A minibinder for an actinomycete plasmid replication-relaxation protein

A surface that mixes nonpolar side chains with charged groups and exposed backbone poses a double problem: a partner has to cover the hydrocarbon while compensating polar groups for the water it displaces. The site studied here, on a plasmid replication-relaxation protein from Actinomycetes, presented such a mixture across its helices, strands and loops.

The target, possibly a single domain of the protein, had this sequence: MTRTDVDAGAGDREALAVLVQYRMATTEQMHLVIAPRVRIEQTRRRLAKLRTEGLVDRITLPQAGRRRVWFATGYGVQESAAWPRCWHR

The starting design was a minibinder of 73 residues: QHLFIDFTKETLRQIAIYWVSQPLDPARLKDFLEYNIPRAKLRELLEQFLKAAENSPEKREKVEKVFEEVLSQ

Folding the sequences together gives this model.
């Protein structure tokens, strides 16, 4: 079955790599970088999946419209360094 | 620049308020500081944490201990 190779974490790896490189980002900022052509709900689901797996975490900034801000955990940083890169970008 | 969060004084203040306004998990906080806060900002962020926790000696002590562990790296 080739299903996992086609979509096996390529978007997950990209999202995690963005957070490792740039530290912290809101849900909206992540969406604009990793999936600007689809609905933001796809980005929300991806981030929630990564959080469930312990690779990212989030906080809420209380005065800035209660924005959710995402970041990589230490585990996520280490896993990102171990993941093979499939392409240059 | 506008795509990502700057570590301005106001953003650091809001980060501190978030952490202090909930049960303080030292391991989660240490992980957050170690991997996501530039080392140059750690002392300024500590000041904001201590201000946010001014009415909780227990939280102040936990914050100081976690920051000391991170800063000693």
């Amino acid at each position: 079955m080739t299903r996992t190779d086609v979509d096996a974490g390529a978007g997950d790896r990209e999202a995690l790599a963005v957070l490792v490189q740039y530290r912290m980002a809101t849900t909206e900022q992540m969406h604009l970088v990793i999936a600007p052509r689809v609905r933001i709900e796809q980005t929300r689901r991806r981030l929630a999946k990564l959080r469930t797996e312990g690779l990212v975490d989030r906080i809420t900034l209380p005065q800035a419209g209660r924005r959710r801000v995402w970041f990589a955990t230490g585990y996520g940083v280490q896993e990102s360094a171990a993941w093979p890169r499939c392409w240059h970008r | 620049q506008h795509l990502f969060i700057d570590f301005t004084k106001e953003t650091l203040r809001q980060i501190a308020i978030y952490w202090v306004s909930q049960p303080l998990d030292p391991a989660r906080l240490k992980d957050f500081l170690e991997y996501n806060i530039p080392r140059a900002k750690l002392r300024e962020l500590l000041e904001q944490f201590l201000k946010a926790a001014e009415n909780s000696p227990e939280k102040r002590e936990k914050v100081e201990k976690v920051f000391e562990e991170v800063l000693s790296q």

Each mutation was made in the running best, initially the starting design, and judged against it. All structures and binding outcomes were computational predictions, and none was measured in an experiment.

The first mutant, p.Phe7Leu, altered a binder loop residue that rested against target Met24. It was predicted to boost binding and became the running best. Leucine kept the Met24 contact, while binder Ile5 gained one with target Ala25, and binder His2 and Leu3 lost their backbone hydrogen bonds to target Gln29. The smaller side chain may have let the loop settle more snugly on this nonpolar patch.

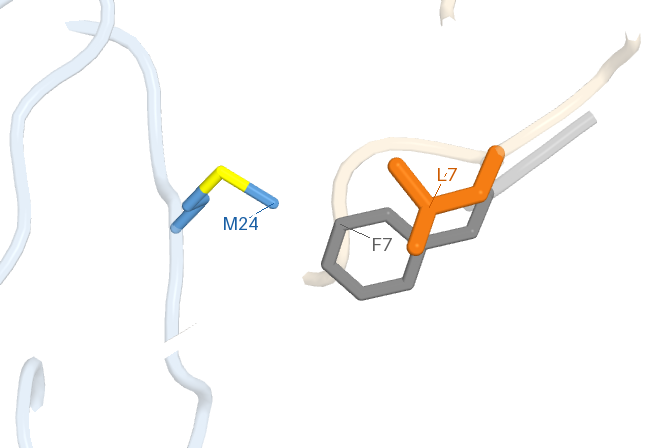
The p.Phe7Leu site with target Met24, showing the old side chain in gray, the new one in orange and the target in blue. Here and below, any dashes link polar atoms that lie close in one sampled model; the text counts only contacts that most of the models share.

In the binder's first helix, p.Tyr18Trp enlarged a ring that lay against the target strand residues Ile59 and Thr60. The mutation was predicted to be deleterious. Tryptophan touched both residues, but binder Ile17 lost contact with target Pro62, and binder Arg28 lost its hydrogen bond to the backbone of target Arg58. The bulkier ring probably disturbed the fit around it.

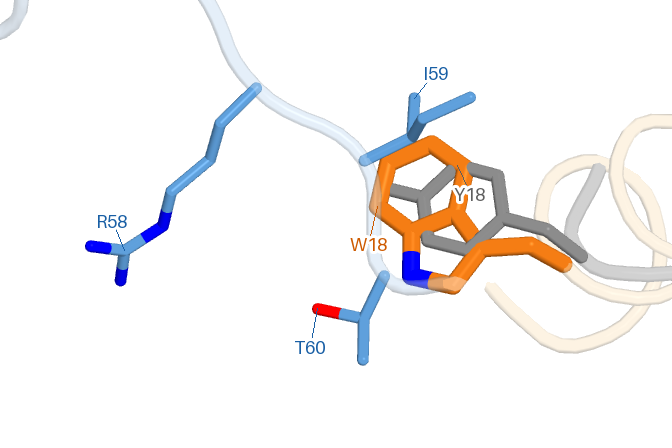
The p.Tyr18Trp mutation beside target Arg58, Ile59 and Thr60.

The charge reversal p.Lys51Glu fell in the binder's third helix, where lysine had no lasting contact with the target. Its predicted effect was neutral, and it was not kept. Glutamate also stayed clear of the interface, which likely explained the tolerance, although binder Gln14 lost its hydrogen bond to the backbone of target Gln63.

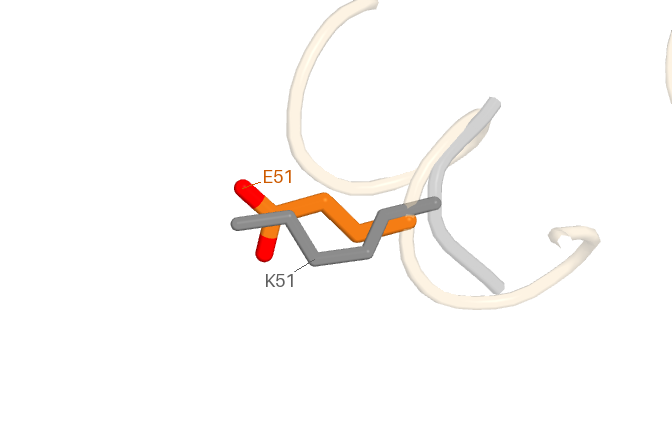
The p.Lys51Glu site, with no target residue near enough to draw.

The mutation p.Gln14Thr replaced a first-helix glutamine that lay along target Leu61, Pro62 and Gln63 and hydrogen-bonded to the Gln63 backbone. This mutant was expected to be a weaker binder. Threonine retained only Pro62, and binder Ile17 lost its own contact with that proline. The short, branched side chain apparently could not span the target loop, and a new hydrogen bond from binder Thr11 to target Gln63 did not make up the difference.

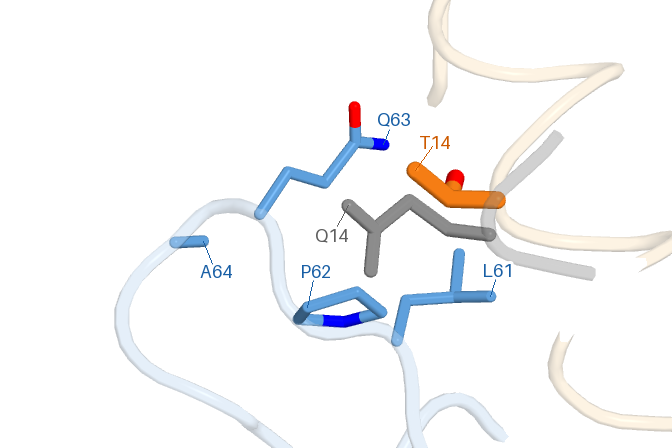
The p.Gln14Thr mutation with target Leu61, Pro62, Gln63 and Ala64.

Near the binder's amino terminus, p.Leu3Asp put a charge in place of a leucine that only grazed target Tyr22. Predicted binding was essentially unchanged, so leucine stayed. Aspartate brushed Tyr22 just as lightly, suggesting that there had been little hydrophobic contact to lose.

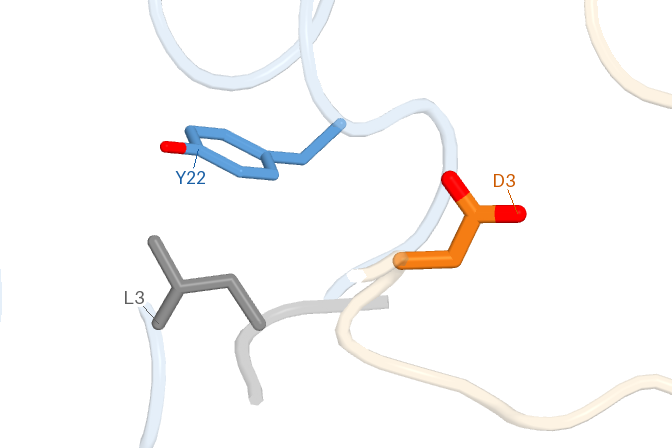
The p.Leu3Asp site near target Tyr22, with the old binder superimposed on the new pose.

In the binder's second helix, p.Phe32Ile removed a ring that touched target Met24, Ile59 and Phe71. It was predicted to diminish binding greatly. Isoleucine reached only Phe71. Binder Leu7 and Ile17 also parted from target Met24 and Pro62, respectively, and binder Arg28 lost its bond to the target backbone. The phenyl ring seemed to unite three separate stretches of the target in one hydrophobic cluster, for which a nonpolar side chain of shorter reach was insufficient.

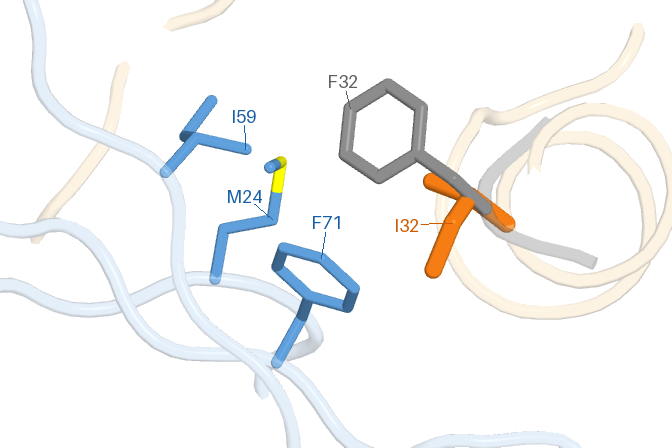
The p.Phe32Ile mutation among target Met24, Ile59 and Phe71.

With p.Gln14Asp, an acid replaced the binder glutamine that contacted target Leu61, Pro62 and Gln63. The substitution was predicted to be deleterious. Like threonine, aspartate touched only Pro62 and made no bond to the Gln63 backbone, and binder Ile17 again lost target Pro62. Similar losses with two chemically different short residues pointed to inadequate length.

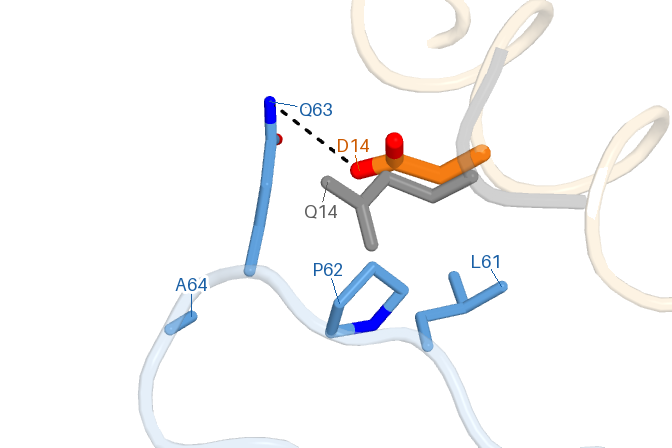
The p.Gln14Asp mutation with target Leu61, Pro62, Gln63 and Ala64.

The mutation p.Arg28Glu reversed the charge of a second-helix arginine that formed a salt bridge with target Asp57 and a hydrogen bond to the backbone of target Arg58. The result was expected to be a far weaker binder. Glutamate found no stable partner. Binder Gln14 also lost its bond to target Gln63, and binder Trp19 and Asp31 lost their packing against target Ile59 and Thr73, respectively. A carboxylate cannot donate hydrogen bonds as arginine does, and repulsion from Asp57 probably loosened the surrounding interface.

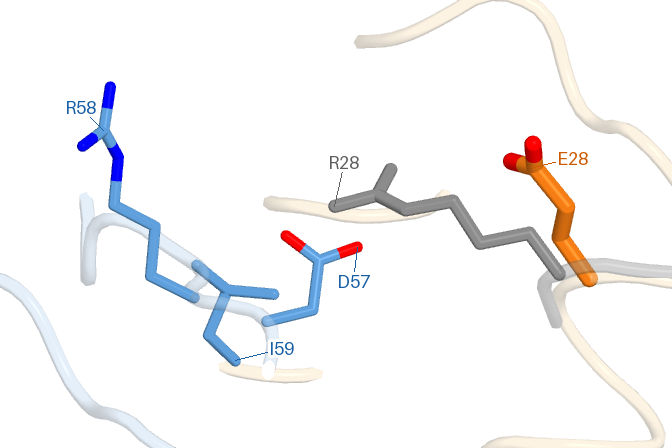
The p.Arg28Glu mutation opposite target Asp57, Arg58 and Ile59.

Next, p.Tyr18His placed a smaller, more polar ring where tyrosine met target Ile59 and Thr60. It was predicted to diminish binding. Histidine touched Ile59 and hydrogen-bonded to the Thr60 backbone, but binder Phe32 lost contact with Ile59 and binder Arg28 lost its bond to target Arg58. Since larger and smaller rings had both cost that bond, tyrosine plausibly maintained a favorable spacing against the strand.

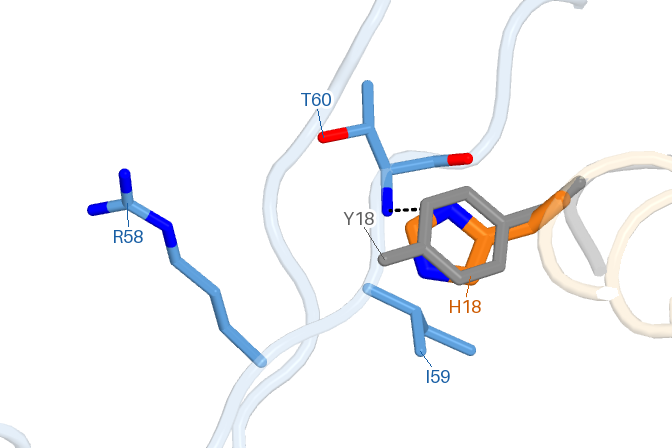
The p.Tyr18His mutation beside target Arg58, Ile59 and Thr60.

At the tip of the binder, p.Gln1Tyr replaced a residue with no persistent target contact. It was predicted to be neutral and was not carried forward. Tyrosine found no partner either, presumably remaining in solvent.

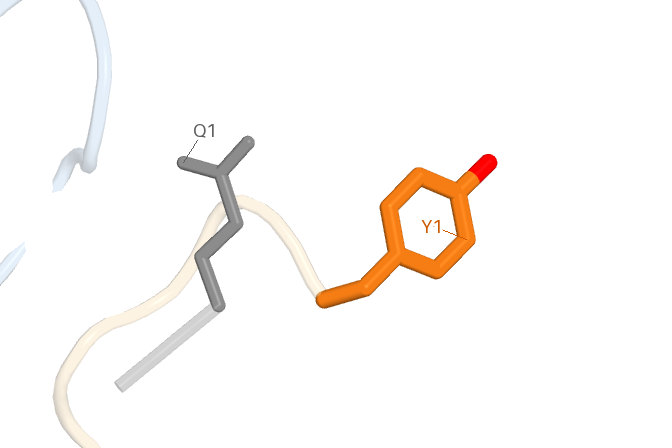
The p.Gln1Tyr site, with the old binder overlaid on the new pose and no target residue within drawing range.

The mutation p.Tyr35Thr exchanged a second-helix ring lying against target Gly74 and Val77 for a small hydroxyl-bearing side chain. It was predicted to be beneficial and joined p.Phe7Leu in the running best. Threonine nestled against target Thr73 and hydrogen-bonded to the backbone of Gly74. A compact polar residue apparently suited this exposed backbone better than a large ring did.

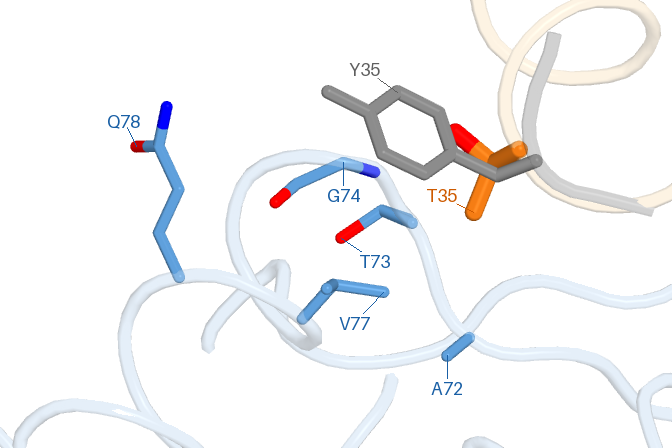
The p.Tyr35Thr mutation with target Ala72, Thr73, Gly74, Val77 and Gln78.

In the binder's terminal loop, p.His2Leu replaced a histidine that by then had no regular contact with the target. Binding was expected to remain about the same, and histidine was retained. Leucine merely skimmed target Tyr22, probably burying too little surface to matter.

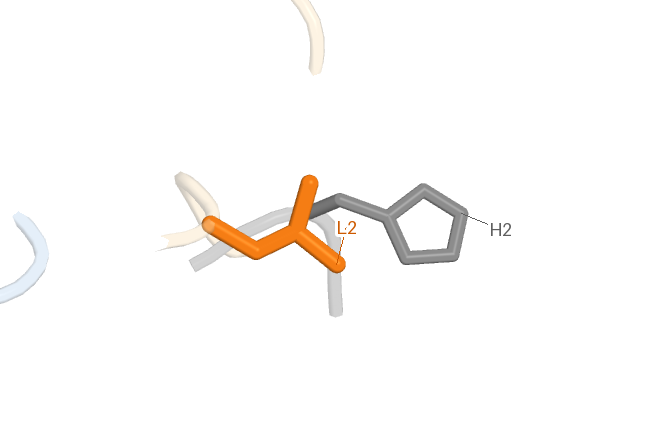
The p.His2Leu site, with no target residue close enough to show.

The neighboring mutation, p.Gln1Leu, removed a glutamine that now lightly brushed target Tyr22. It was predicted to be neutral and was set aside. Leucine made no lasting contact, consistent with a chain end that contributed little.

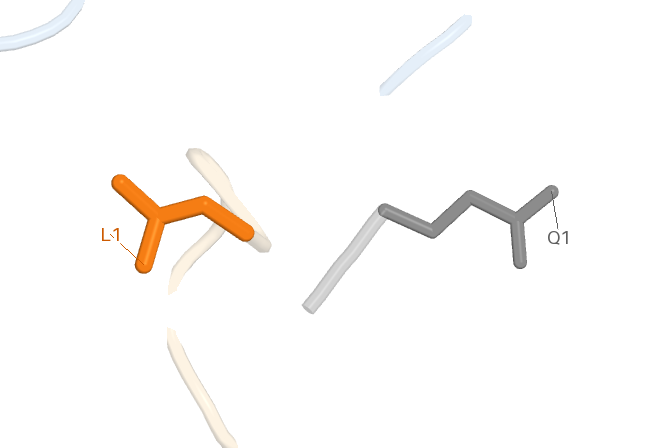
The p.Gln1Leu site, with the old binder superimposed on the new pose and no target residue near enough to draw.

The mutation p.Leu3Phe altered a binder residue whose backbone was once more hydrogen-bonded to target Gln29. Predicted binding held level, leaving the running best unchanged. Phenylalanine preserved the bond, as was reasonable for a main-chain interaction, and a new hydrogen bond between binder Arg13 and target Gln63 brought no evident advantage.

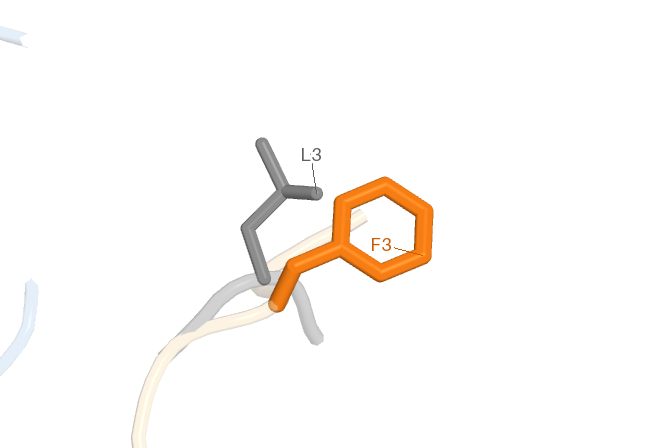
The p.Leu3Phe site, with no target residue within drawing range.

With p.Gln14Glu, a carboxylate replaced the amide of the binder residue lying along target Leu61, Pro62 and Gln63. The mutation was predicted to be neutral, and glutamine stayed. Glutamate kept all three contacts and the hydrogen bond to the Gln63 backbone, although binder Ile15 lost contact with target Ile59. Set beside the threonine and aspartate mutants, which were made in an earlier running best, this suggested that reach mattered more than charge.

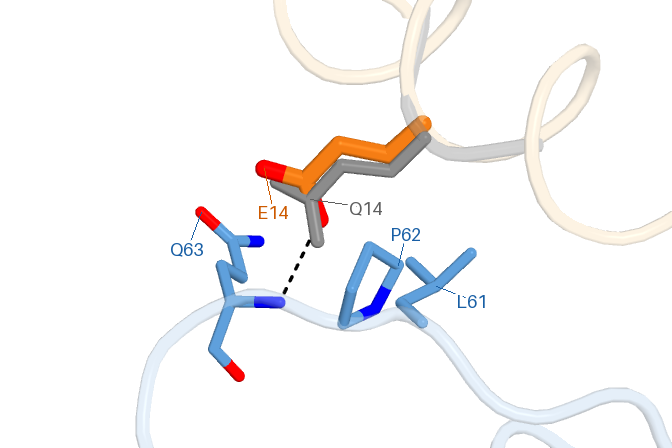
The p.Gln14Glu mutation alongside target Leu61, Pro62 and Gln63.

At the end of the binder's second helix, p.Asn36Gly removed the side chain of a residue that touched target Phe71 and hydrogen-bonded to the backbone of target Ala72. The mutant was expected to be a stronger binder and became the running best. Glycine only grazed target Arg23 and Met24, and binder Gln14 lost target Leu61. However, binder Thr35 now lay against Ala72, bonded to its backbone, and used its own backbone to bond to Arg23. Removing the asparagine probably let the helix end approach more closely, with threonine taking over its polar role.

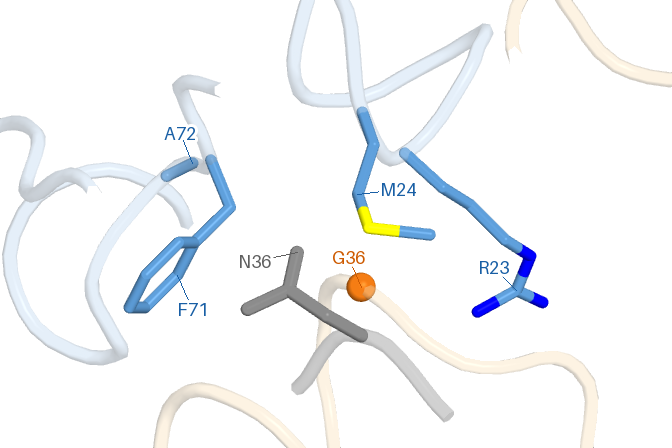
The p.Asn36Gly mutation among target Arg23, Met24, Phe71 and Ala72.

The mutation p.Leu3Tyr replaced a binder leucine that had come to rest against target Arg23. Its predicted effect was neutral, and it was not adopted. Tyrosine made the same contact, a further sign that this position had little side-chain preference.

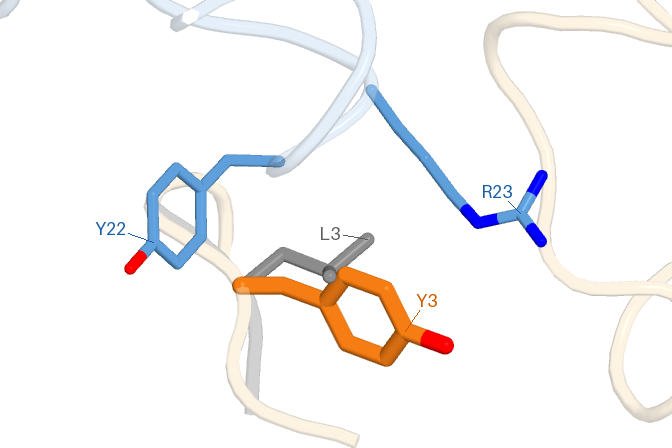
The p.Leu3Tyr mutation near target Tyr22 and Arg23.

In the loop after the binder's second helix, p.Pro38Glu replaced a proline that also leaned on target Arg23. No appreciable change in binding was predicted, so proline remained. Glutamate lay against the arginine without forming a salt bridge, which may explain why the complementary charge added nothing.

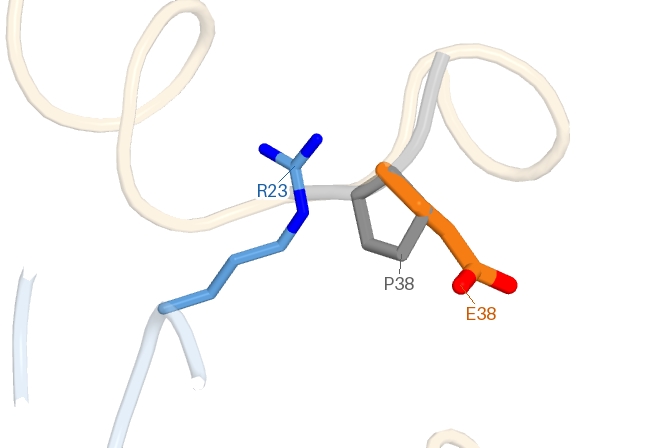
The p.Pro38Glu mutation beside target Arg23.

The best design overall carried p.Phe7Leu + p.Tyr35Thr + p.Asn36Gly. It was expected to be a far stronger binder than the starting design, and its interface was modelled with confidence.

Its sequence was: QHLFIDLTKETLRQIAIYWVSQPLDPARLKDFLETGIPRAKLRELLEQFLKAAENSPEKREKVEKVFEEVLSQ

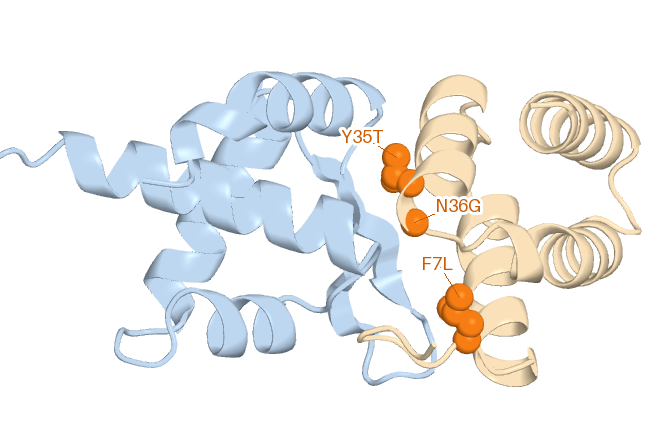
The final complex, with the target in pale blue, the binder in pale orange and the side chains that differ from the start as orange spheres.

Taken together, the predictions favored a hydrophobic center flanked by well-placed polar groups. Binder position 32 called for a ring spanning target Met24, Ile59 and Phe71, and position 28 for an arginine pairing with target Asp57 and the Arg58 backbone. Around them, the preferred binder residues were tyrosine at 18 against target Ile59 and Thr60, glutamine or glutamate at 14 to reach target Pro62 and Gln63, and leucine at 7 on target Met24. Near the backbone of target Ala72 to Gly74, the models favored small residues, with threonine at binder position 35 and glycine at 36. They disfavored an acid at 28 and a shorter, branched side chain at 32 most strongly, followed by short residues at 14 and a larger or smaller ring at 18. Binder positions 1, 2, 3, 38 and 51 tolerated the substitutions tried but offered no predicted gain.